Engineer: The starting design is a 63-residue minibinder against a bacterial chloramphenicol acetyltransferase.

Target sequence: MWAAPHMDALYRSEMMEEIDFDTWARKEHYAFFMMNDLPFYNVSFNIQVNGLRSYCKSRAISLTNTLIYYTVKSLNAIDSFLYRNVGGKIVKYRSLHPSFSCLREGEELFRLITVDFDSDILQFDRMVKEEIRQSKKYFDASRLQGRSDFVFISSLPWLPFTAIDHTLSLKKEDAIPRVSWGKIIESGGDSYIPFNIRVNHAFIDGIHVGKFYDELQRHMHSLG

Starting binder: SKSFDDAMDKILEELQREARRDGLTSEELEDAFLEKLERYGVDVDPDFVSFVLWDLFNVFFSS

Predicted structure:
Amino acid sequence: MWAAPHMDALYRSEMMEEIDFDTWARKEHYAFFMMNDLPFYNVSFNIQVNGLRSYCKSRAISLTNTLIYYTVKSLNAIDSFLYRNVGGKIVKYRSLHPSFSCLREGEELFRLITVDFDSDILQFDRMVKEEIRQSKKYFDASRLQGRSDFVFISSLPWLPFTAIDHTLSLKKEDAIPRVSWGKIIESGGDSYIPFNIRVNHAFIDGIHVGKFYDELQRHMHSLG
Amino acid sequence: SKSFDDAMDKILEELQREARRDGLTSEELEDAFLEKLERYGVDVDPDFVSFVLWDLFNVFFSS
């Protein structure tokens, strides 16, 4: 207990920077959108993934883990996604980390897995697989307490579209992006995967979502 | 803590089984989760609550 508050303070000082609200370029947009009870919106788009399956197969890595990796990498490249409201203060995190659901083979109930985001895809794939294999809980809730440097991810590989979830945020300042993707579909000789991202308009404009799309698509093209 | 994590684990197990069995709507899922949090005396970050609700709705809606 006593050591935990000290370690938490050190973690905060190393992992995030408090922003002076009065000089923050976005302060007026933030105030405007926070007048809404539900300042959230969803954007859906298709990502071309022609090289994804063979890239994953040739390297013996998970297709799902690869999508998680490049989703988080793409968001980490765009400053706007790093801002959060923490205890009424605006902070900017150095990086975001994935927290996602998975269904372990032979089980009926999903587990919520969180791993630190490193830049090496092969190491990331190994870390996720190990975390899933060793998981003893449906959710390690203490890992999420006091942190908001996450991207929440839900993979729906059997569903061709993603449900919009505007009634499931209990805190209007919640700026943690929710990313979902569905079933890979074939169209005109190309492979596409539908993505949805839910964002808080107090922090994120359509152009920032556009940059996320561009980054993610660039990564997917580079695989093949 | 261990007792906190154990309570959350039990809550999530119960919630998932009830949602599967009863075909809960998003409002019913939210009410059930909040009721369990209160009953077990668990105080969690609203961000976590909304993550769990969002993910469970996606999983059950999609299946």
């Amino acid at each position: 207990m006593w050591a935990a508050p000290h370690m938490d303070a050190l973690y905060r000082s190393e992992m995030m920077e408090e922003i002076d609200f009065d000089t923050w370029a976005r302060k007026e947009h933030y105030a405007f959108f926070m007048m809404n009870d539900l300042p959230f919106y969803n954007v859906s788009f298709n990502i071309q993934v022609n090289g994804l399956r063979s890239y994953c197969k040739s390297r013996a890595i998970s297709l799902t883990n690869t999508l998680i990796y490049y989703t988080v990498k793409s968001l980490n490249a765009i400053d706007s996604f790093l801002y959060r409201n923490v205890g009424g203060k605006i902070v900017k995190y150095r990086s975001l980390h994935p927290s996602f659901s998975c269904l372990r083979e032979g089980e009926e109930l999903f587990r919520l897995i969180t791993v630190d985001f490193d830049s090496d895809i092969l190491q990331f794939d190994r870390m996720v697989k190990e975390e899933i294999r060793q998981s003893k809980k449906y959710f390690d809730a203490s890992r999420l307490q006091g942190r908001s440097d996450f991207v929440f991810i839900s993979s729906l590989p059997w569903l061709p579209f993603t449900a919009i979830d505007h009634t499931l945020s209990l805190k209007k300042e919640d700026a943690i992006p929710r990313v979902s993707w569905g079933k890979i579909i074939e169209s005109g000789g190309d492979s596409y995967i539908p993505f949805n991202i839910r964002v808080n308009h107090a922090f994120i404009d359509g152009i920032h979502v556009g940059k996320f799309y561009d980054e993610l698509q660039r990564h997917m093209h580079s695989l093949g | 803590s261990k007792s906190f994590d154990d309570a959350m684990d039990k809550i999530l197990e119960e919630l998932q089984r009830e949602a599967r069995r009863d075909g809960l709507t998003s409002e019913e899922l939210e009410d059930a989760f909040l009721e369990k949090l209160e009953r077990y005396g668990v105080d969690v970050d609203p961000d976590f609550v909304s993550f769990v609700l969002w993910d469970l709705f996606n999983v059950f809606f999609s299946s």

How does it sit?

Analyst: Mainly on its first and third helices. The first lies along the target's loops at E108 to F110 and K137 to Q145. The third crosses strands carrying the target's S99, S101 and F152 to S154, and the binder loop before it reaches target Q145. Every structure and binding outcome here is a computational prediction, not a measurement.

Engineer: Does D55Q, in the third helix, make this a better binder?

Analyst: Yes, it is predicted to be far better. The aspartate hydrogen-bonds to the target's S101 and S154 and touches F110. Glutamine keeps the S101 bond and F110 contact, reaches L112, and bonds to the backbone of I153. A longer, neutral side chain that can donate hydrogen bonds probably suits this partly hydrophobic site. This variant becomes the parent, the design that further substitutions build on.

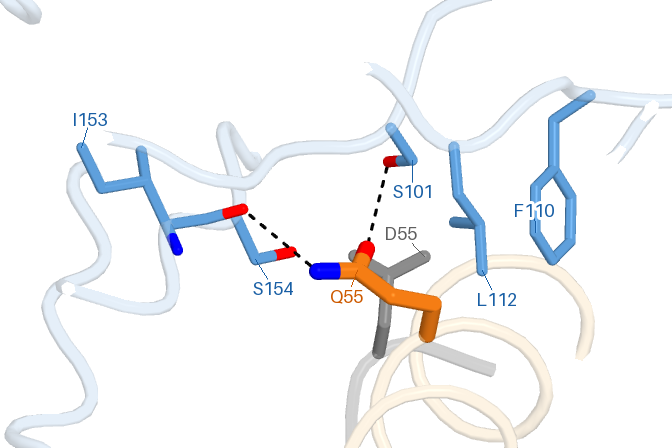
D55Q with target S101, F110, L112, I153 and S154; in all close-ups the old side chain is gray, the new one orange and target residues blue. The close-ups each come from a single predicted structure, whose polar contacts are dashed; the text goes by what most predictions agree on, which may be fewer bonds.

Engineer: Does L12V+R17V, in the first helix, help it bind?

Analyst: No, predicted binding stays about the same. V12 meets the target's Y138 and F139 as leucine does, while V17 only grazes target L109, which arginine rests against. The shorter pair seems tolerated, but the parent stays.

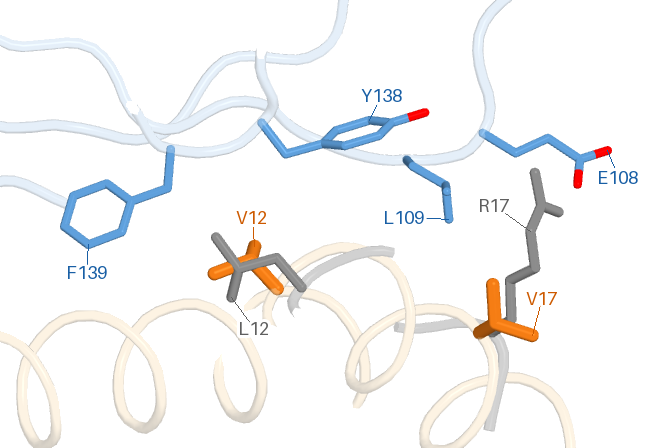
L12V+R17V with target E108, L109, Y138 and F139.

Engineer: Would F4T+Q16I leave binding unaffected?

Analyst: No, it is predicted to drop. The binder's F4 lies against target A141, S142 and Q145, whereas threonine finds no lasting contact. Its Q16 touches target L109 and F110 and hydrogen-bonds to the F110 backbone, whereas isoleucine keeps only L109. Either loss could be responsible.

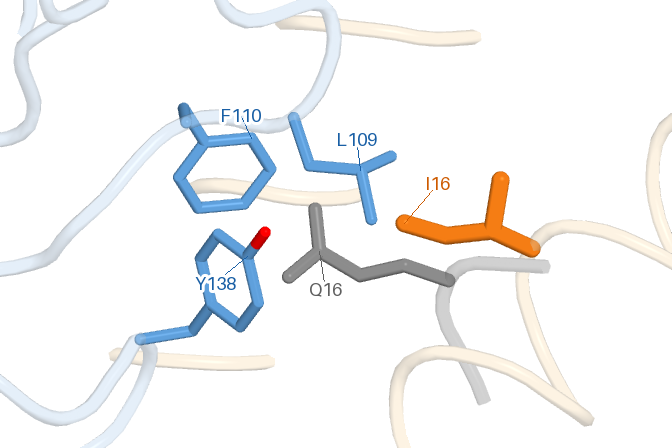
Q16I with target L109, F110 and Y138.

Engineer: Your verdict on D45F: tighter, looser or the same?

Analyst: Looser, by prediction. This binder loop residue keeps its backbone bond to target Q145, but trades contact with target W2 for G146. Nearby, the binder's P46 loses target L170, and its F48 loses target F150 and F152. The bulky ring may disturb how the third helix sits.

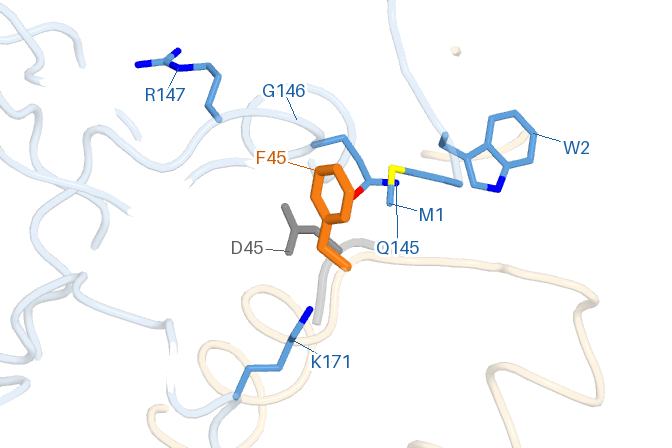
D45F with target W2, Q145, G146 and R147.

Engineer: Is Q55E an improvement over the parent?

Analyst: No, it is a predicted step backward. Glutamate bonds to the target's S101 and S154 but loses L112 and the I153 backbone bond. It is as long as glutamine, so reach alone is not enough. Both acids tried here lack an amide donor and bring a charge that is probably costly to bury.

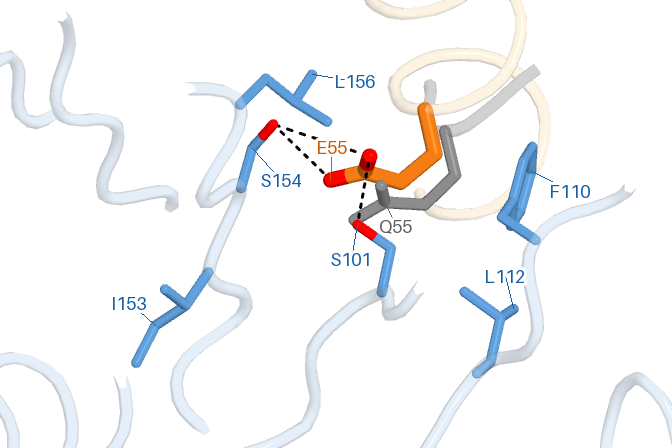
Q55E with target S101, F110, L112, I153 and S154.

Engineer: Does Q16L make it a better binder?

Analyst: No, a far worse one in the predictions. Leucine touches target L109 but loses F110, including the backbone bond. Further along the helix, the binder's F4 loses target S142 and Q145. This substitution comes alone, so position 16 itself matters. Its amide probably pins the helix to the target loop, which a hydrocarbon side chain cannot do.

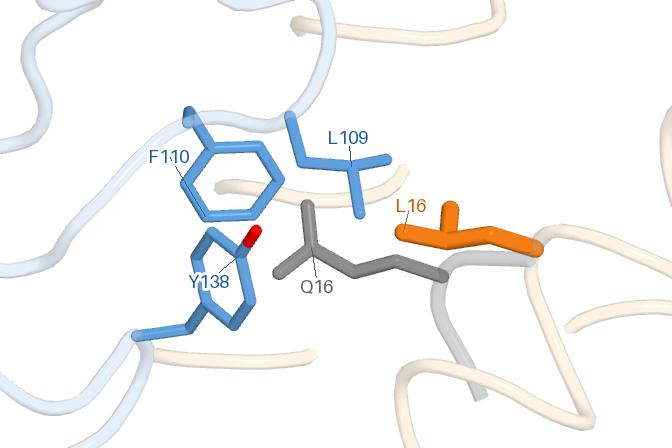
Q16L with target L109, F110 and Y138.

Engineer: Does Q16M+D43M make it bind better?

Analyst: No, it is predicted to bind far worse. The variant cannot be placed reliably, so its contacts are unknown. In the parent, D43 touches target W2 and bonds through its backbone to target Q145. Losing the binder's Q16 amide is a plausible cause, but D43M may contribute.

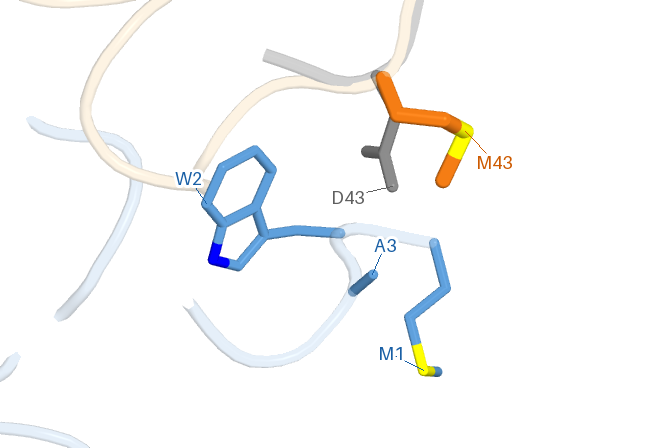
D43M laid onto the parent's pose, with target M1, W2 and A3.

Engineer: Is binding indifferent to P46Y?

Analyst: No, it is expected to fall. Proline, at the start of the third helix, nestles against the target's W2, L170 and K171, while tyrosine keeps only K171. The binder's D43 also loses its backbone bond to target Q145. A compact, rigid residue probably fits this turn better.

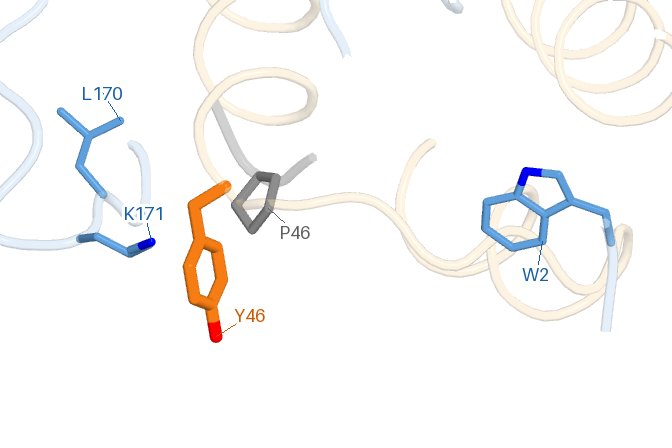
P46Y with target W2, L170 and K171.

Engineer: And F48V: tighter, looser or the same?

Analyst: Tighter, as modelled. Phenylalanine touches the target's F139, L144, F150 and F152, and valine keeps just F139 and L144. Meanwhile the binder's D5 gives up its salt bridge to target K137 and gains a bond to the A141 backbone. The contacts do not clearly explain the gain, though the smaller residue may relieve crowding. This is the new parent.

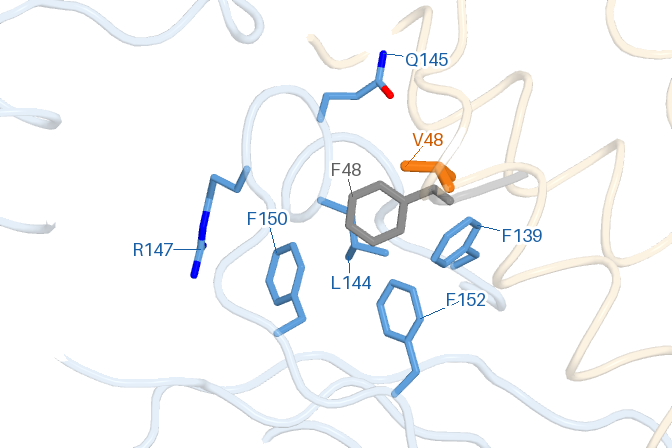
F48V with target F139, L144, F150 and F152.

Engineer: Does L53V+S63A improve on that parent?

Analyst: No, it is predicted to be on par. Valine settles against target T167, which leucine only brushes. At the binder's C-terminus, alanine grazes target W158, where serine has no stable partner. These look like peripheral contacts, and neither substitution is kept.

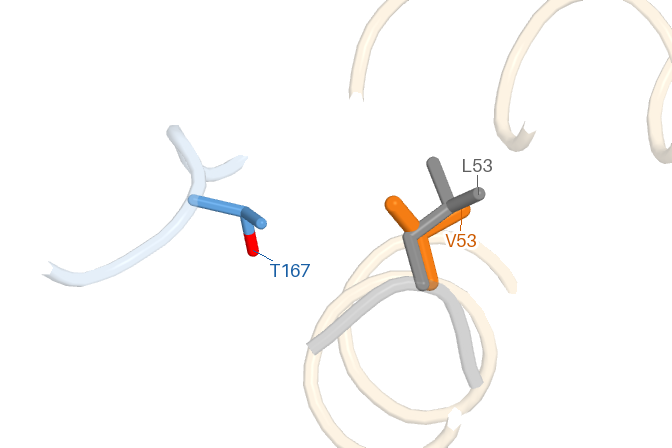
L53V with target T167.

Engineer: Does D45S+V59F make a better binder?

Analyst: No, the prediction is no different. Serine keeps the backbone bond to target Q145 and adds a side-chain bond to it, but loses the bond to G146. At binder position 59, phenylalanine extends valine's contact with target F110 to L103 and W158. The effects may be small or may cancel, and the parent stands.

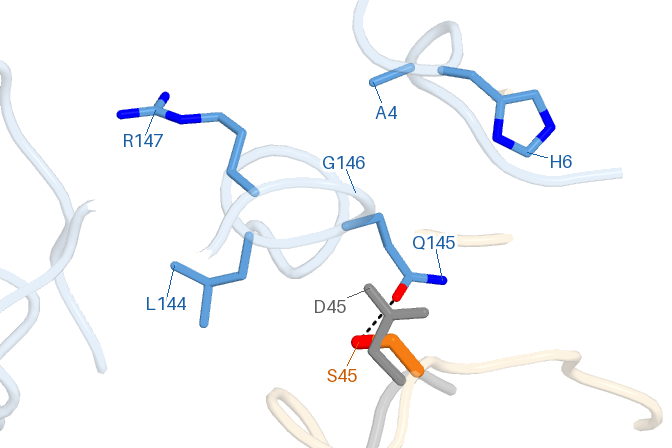
D45S with target L144, Q145, G146 and R147.

Engineer: Does F51L make it bind the target better?

Analyst: No, computed binding stays about level. Phenylalanine, in the third helix, touches the target's S99, F100, L112, F139, L144 and F152. Leucine keeps L112, F139 and F152, so an aromatic ring appears dispensable here.

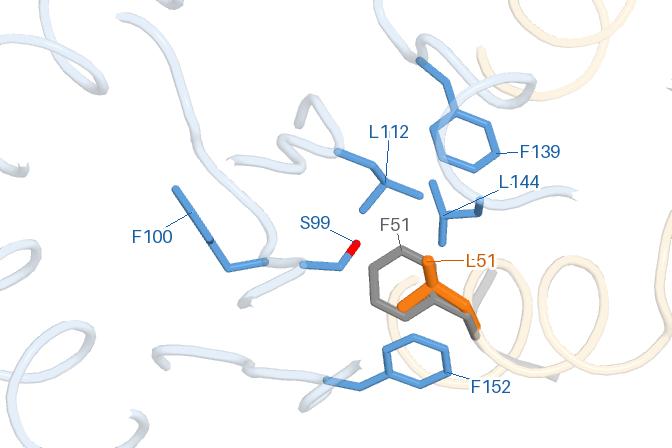
F51L with target S99, F100, L112, F139, L144 and F152.

Engineer: Would F51W leave binding unaffected?

Analyst: Yes, essentially unaffected in the prediction. Tryptophan keeps most of phenylalanine's contacts and hydrogen-bonds to target S99, but the binder's Q55 loses its bond to the target's I153 backbone. One may offset the other. The parent keeps F51.

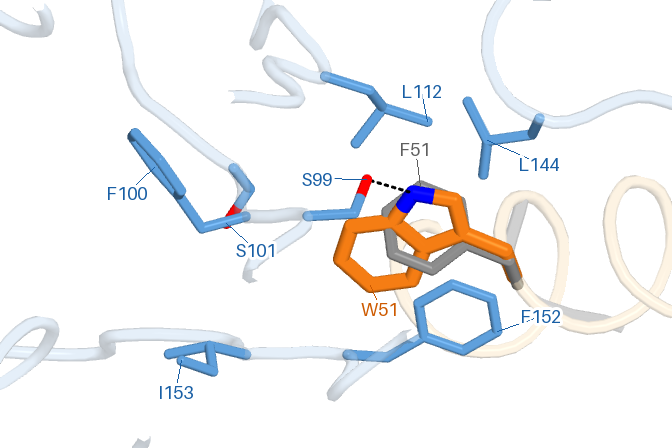
F51W with target S99, F100, L112 and F152.

Engineer: What is the verdict on V44P+F51H?

Analyst: Tighter, according to the prediction. Histidine bonds to target S99 and touches F152, giving up phenylalanine's other hydrophobic contacts. In the binder's loop, proline only skims target Q145, as valine does, and the binder's D43 loses its backbone bond there. Histidine may supply the S99 bond without tryptophan's bulk, or proline may stiffen the loop, but their contributions cannot be separated. Both go into the new parent.

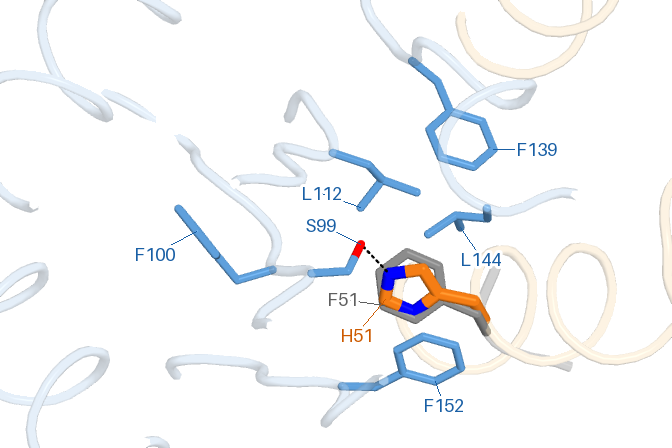
F51H with target S99, F100, L112, F139, L144 and F152.

Engineer: Is W54F+S62F an improvement over it?

Analyst: No, they are on par as modelled. F54 keeps tryptophan's contacts with the target's F152 to S154, H166 and R178, losing V179. F62 adds target L156 and L159 and bonds to W158 through its backbone instead of a side chain. The smaller ring seems adequate in this pairing, but the parent is unchanged.

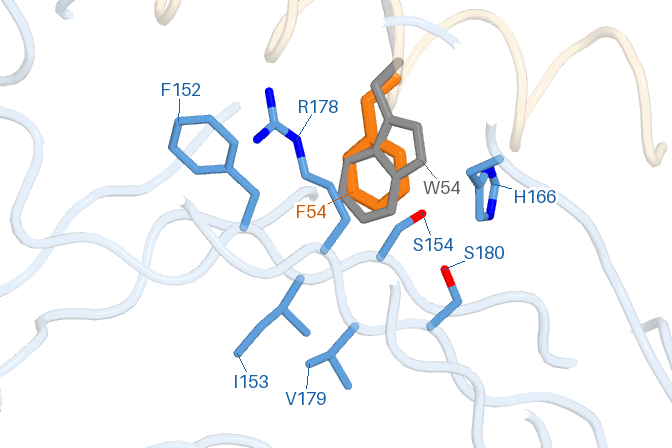
W54F with target F152, I153, S154, H166, R178 and V179.

Engineer: Does Q16Y+L56E make a better binder?

Analyst: No, it is predicted to be far worse. Tyrosine touches the target's L109, F110 and Y138 but lacks glutamine's bond to the F110 backbone. Glutamate still meets target F110, putting a charge where leucine offers a hydrophobic surface. Either could hurt, though the result fits the other replacements of the binder's Q16.

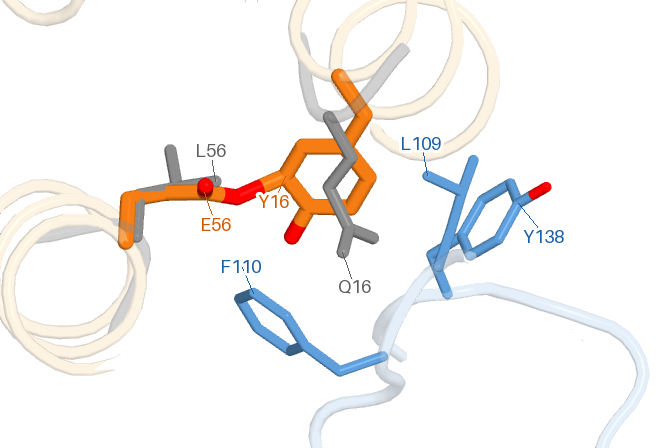
Q16Y+L56E with target L109, F110 and Y138.

Engineer: Does V48I+L56I help it bind?

Analyst: No, expected binding is about the same. I48 keeps valine's contacts with target F139 and L144 and adds Q145, while I56 meets target F110 as leucine does. These conservative swaps seem to preserve the fit, and neither is carried forward.

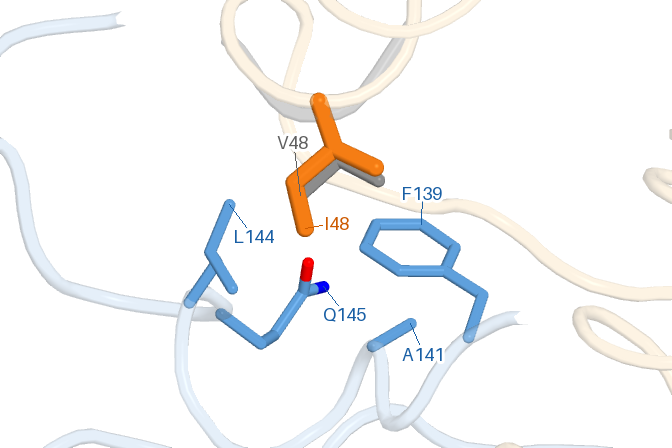
V48I with target F139, A141, L144 and Q145.

Engineer: Which design is best overall?

Analyst: The one carrying V44P+F48V+F51H+D55Q. It is predicted to bind far better than the start, with a confidently modelled interface.

Final binder: SKSFDDAMDKILEELQREARRDGLTSEELEDAFLEKLERYGVDPDPDVVSHVLWQLFNVFFSS

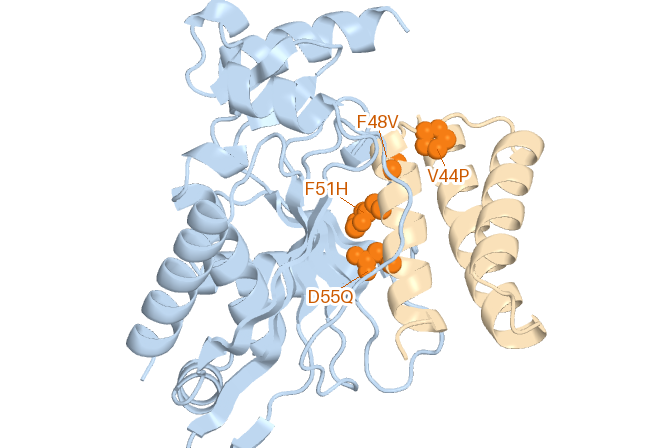
The final complex, target pale blue and binder pale orange, with side chains that differ from the start as orange spheres.

Engineer: So what does this target want from a binder?

Analyst: The predictions most clearly favor two binder glutamines that hydrogen-bond to the target's backbone: Q16 to F110, and Q55 to I153, with a further bond to S101. Around them they favor hydrophobic contact, from binder F4 at target A141, binder L12 at target Y138 and F139, an aromatic at 54 against target F152 to S154, and leucine or isoleucine at 56 against target F110.

Binder position 48 does best with a small branched side chain, and 46 with proline rather than tyrosine. Position 51 accepts several sizes, and histidine bonding to target S99 is favored when paired with proline at 44.

The predictions argue against replacing Q16, putting an acid at 55, or placing bulky aromatics at 45, 46 or 48. They also give little reason to add hydrophobic bulk near the binder's C-terminus, where the variants gain contacts without gaining predicted affinity.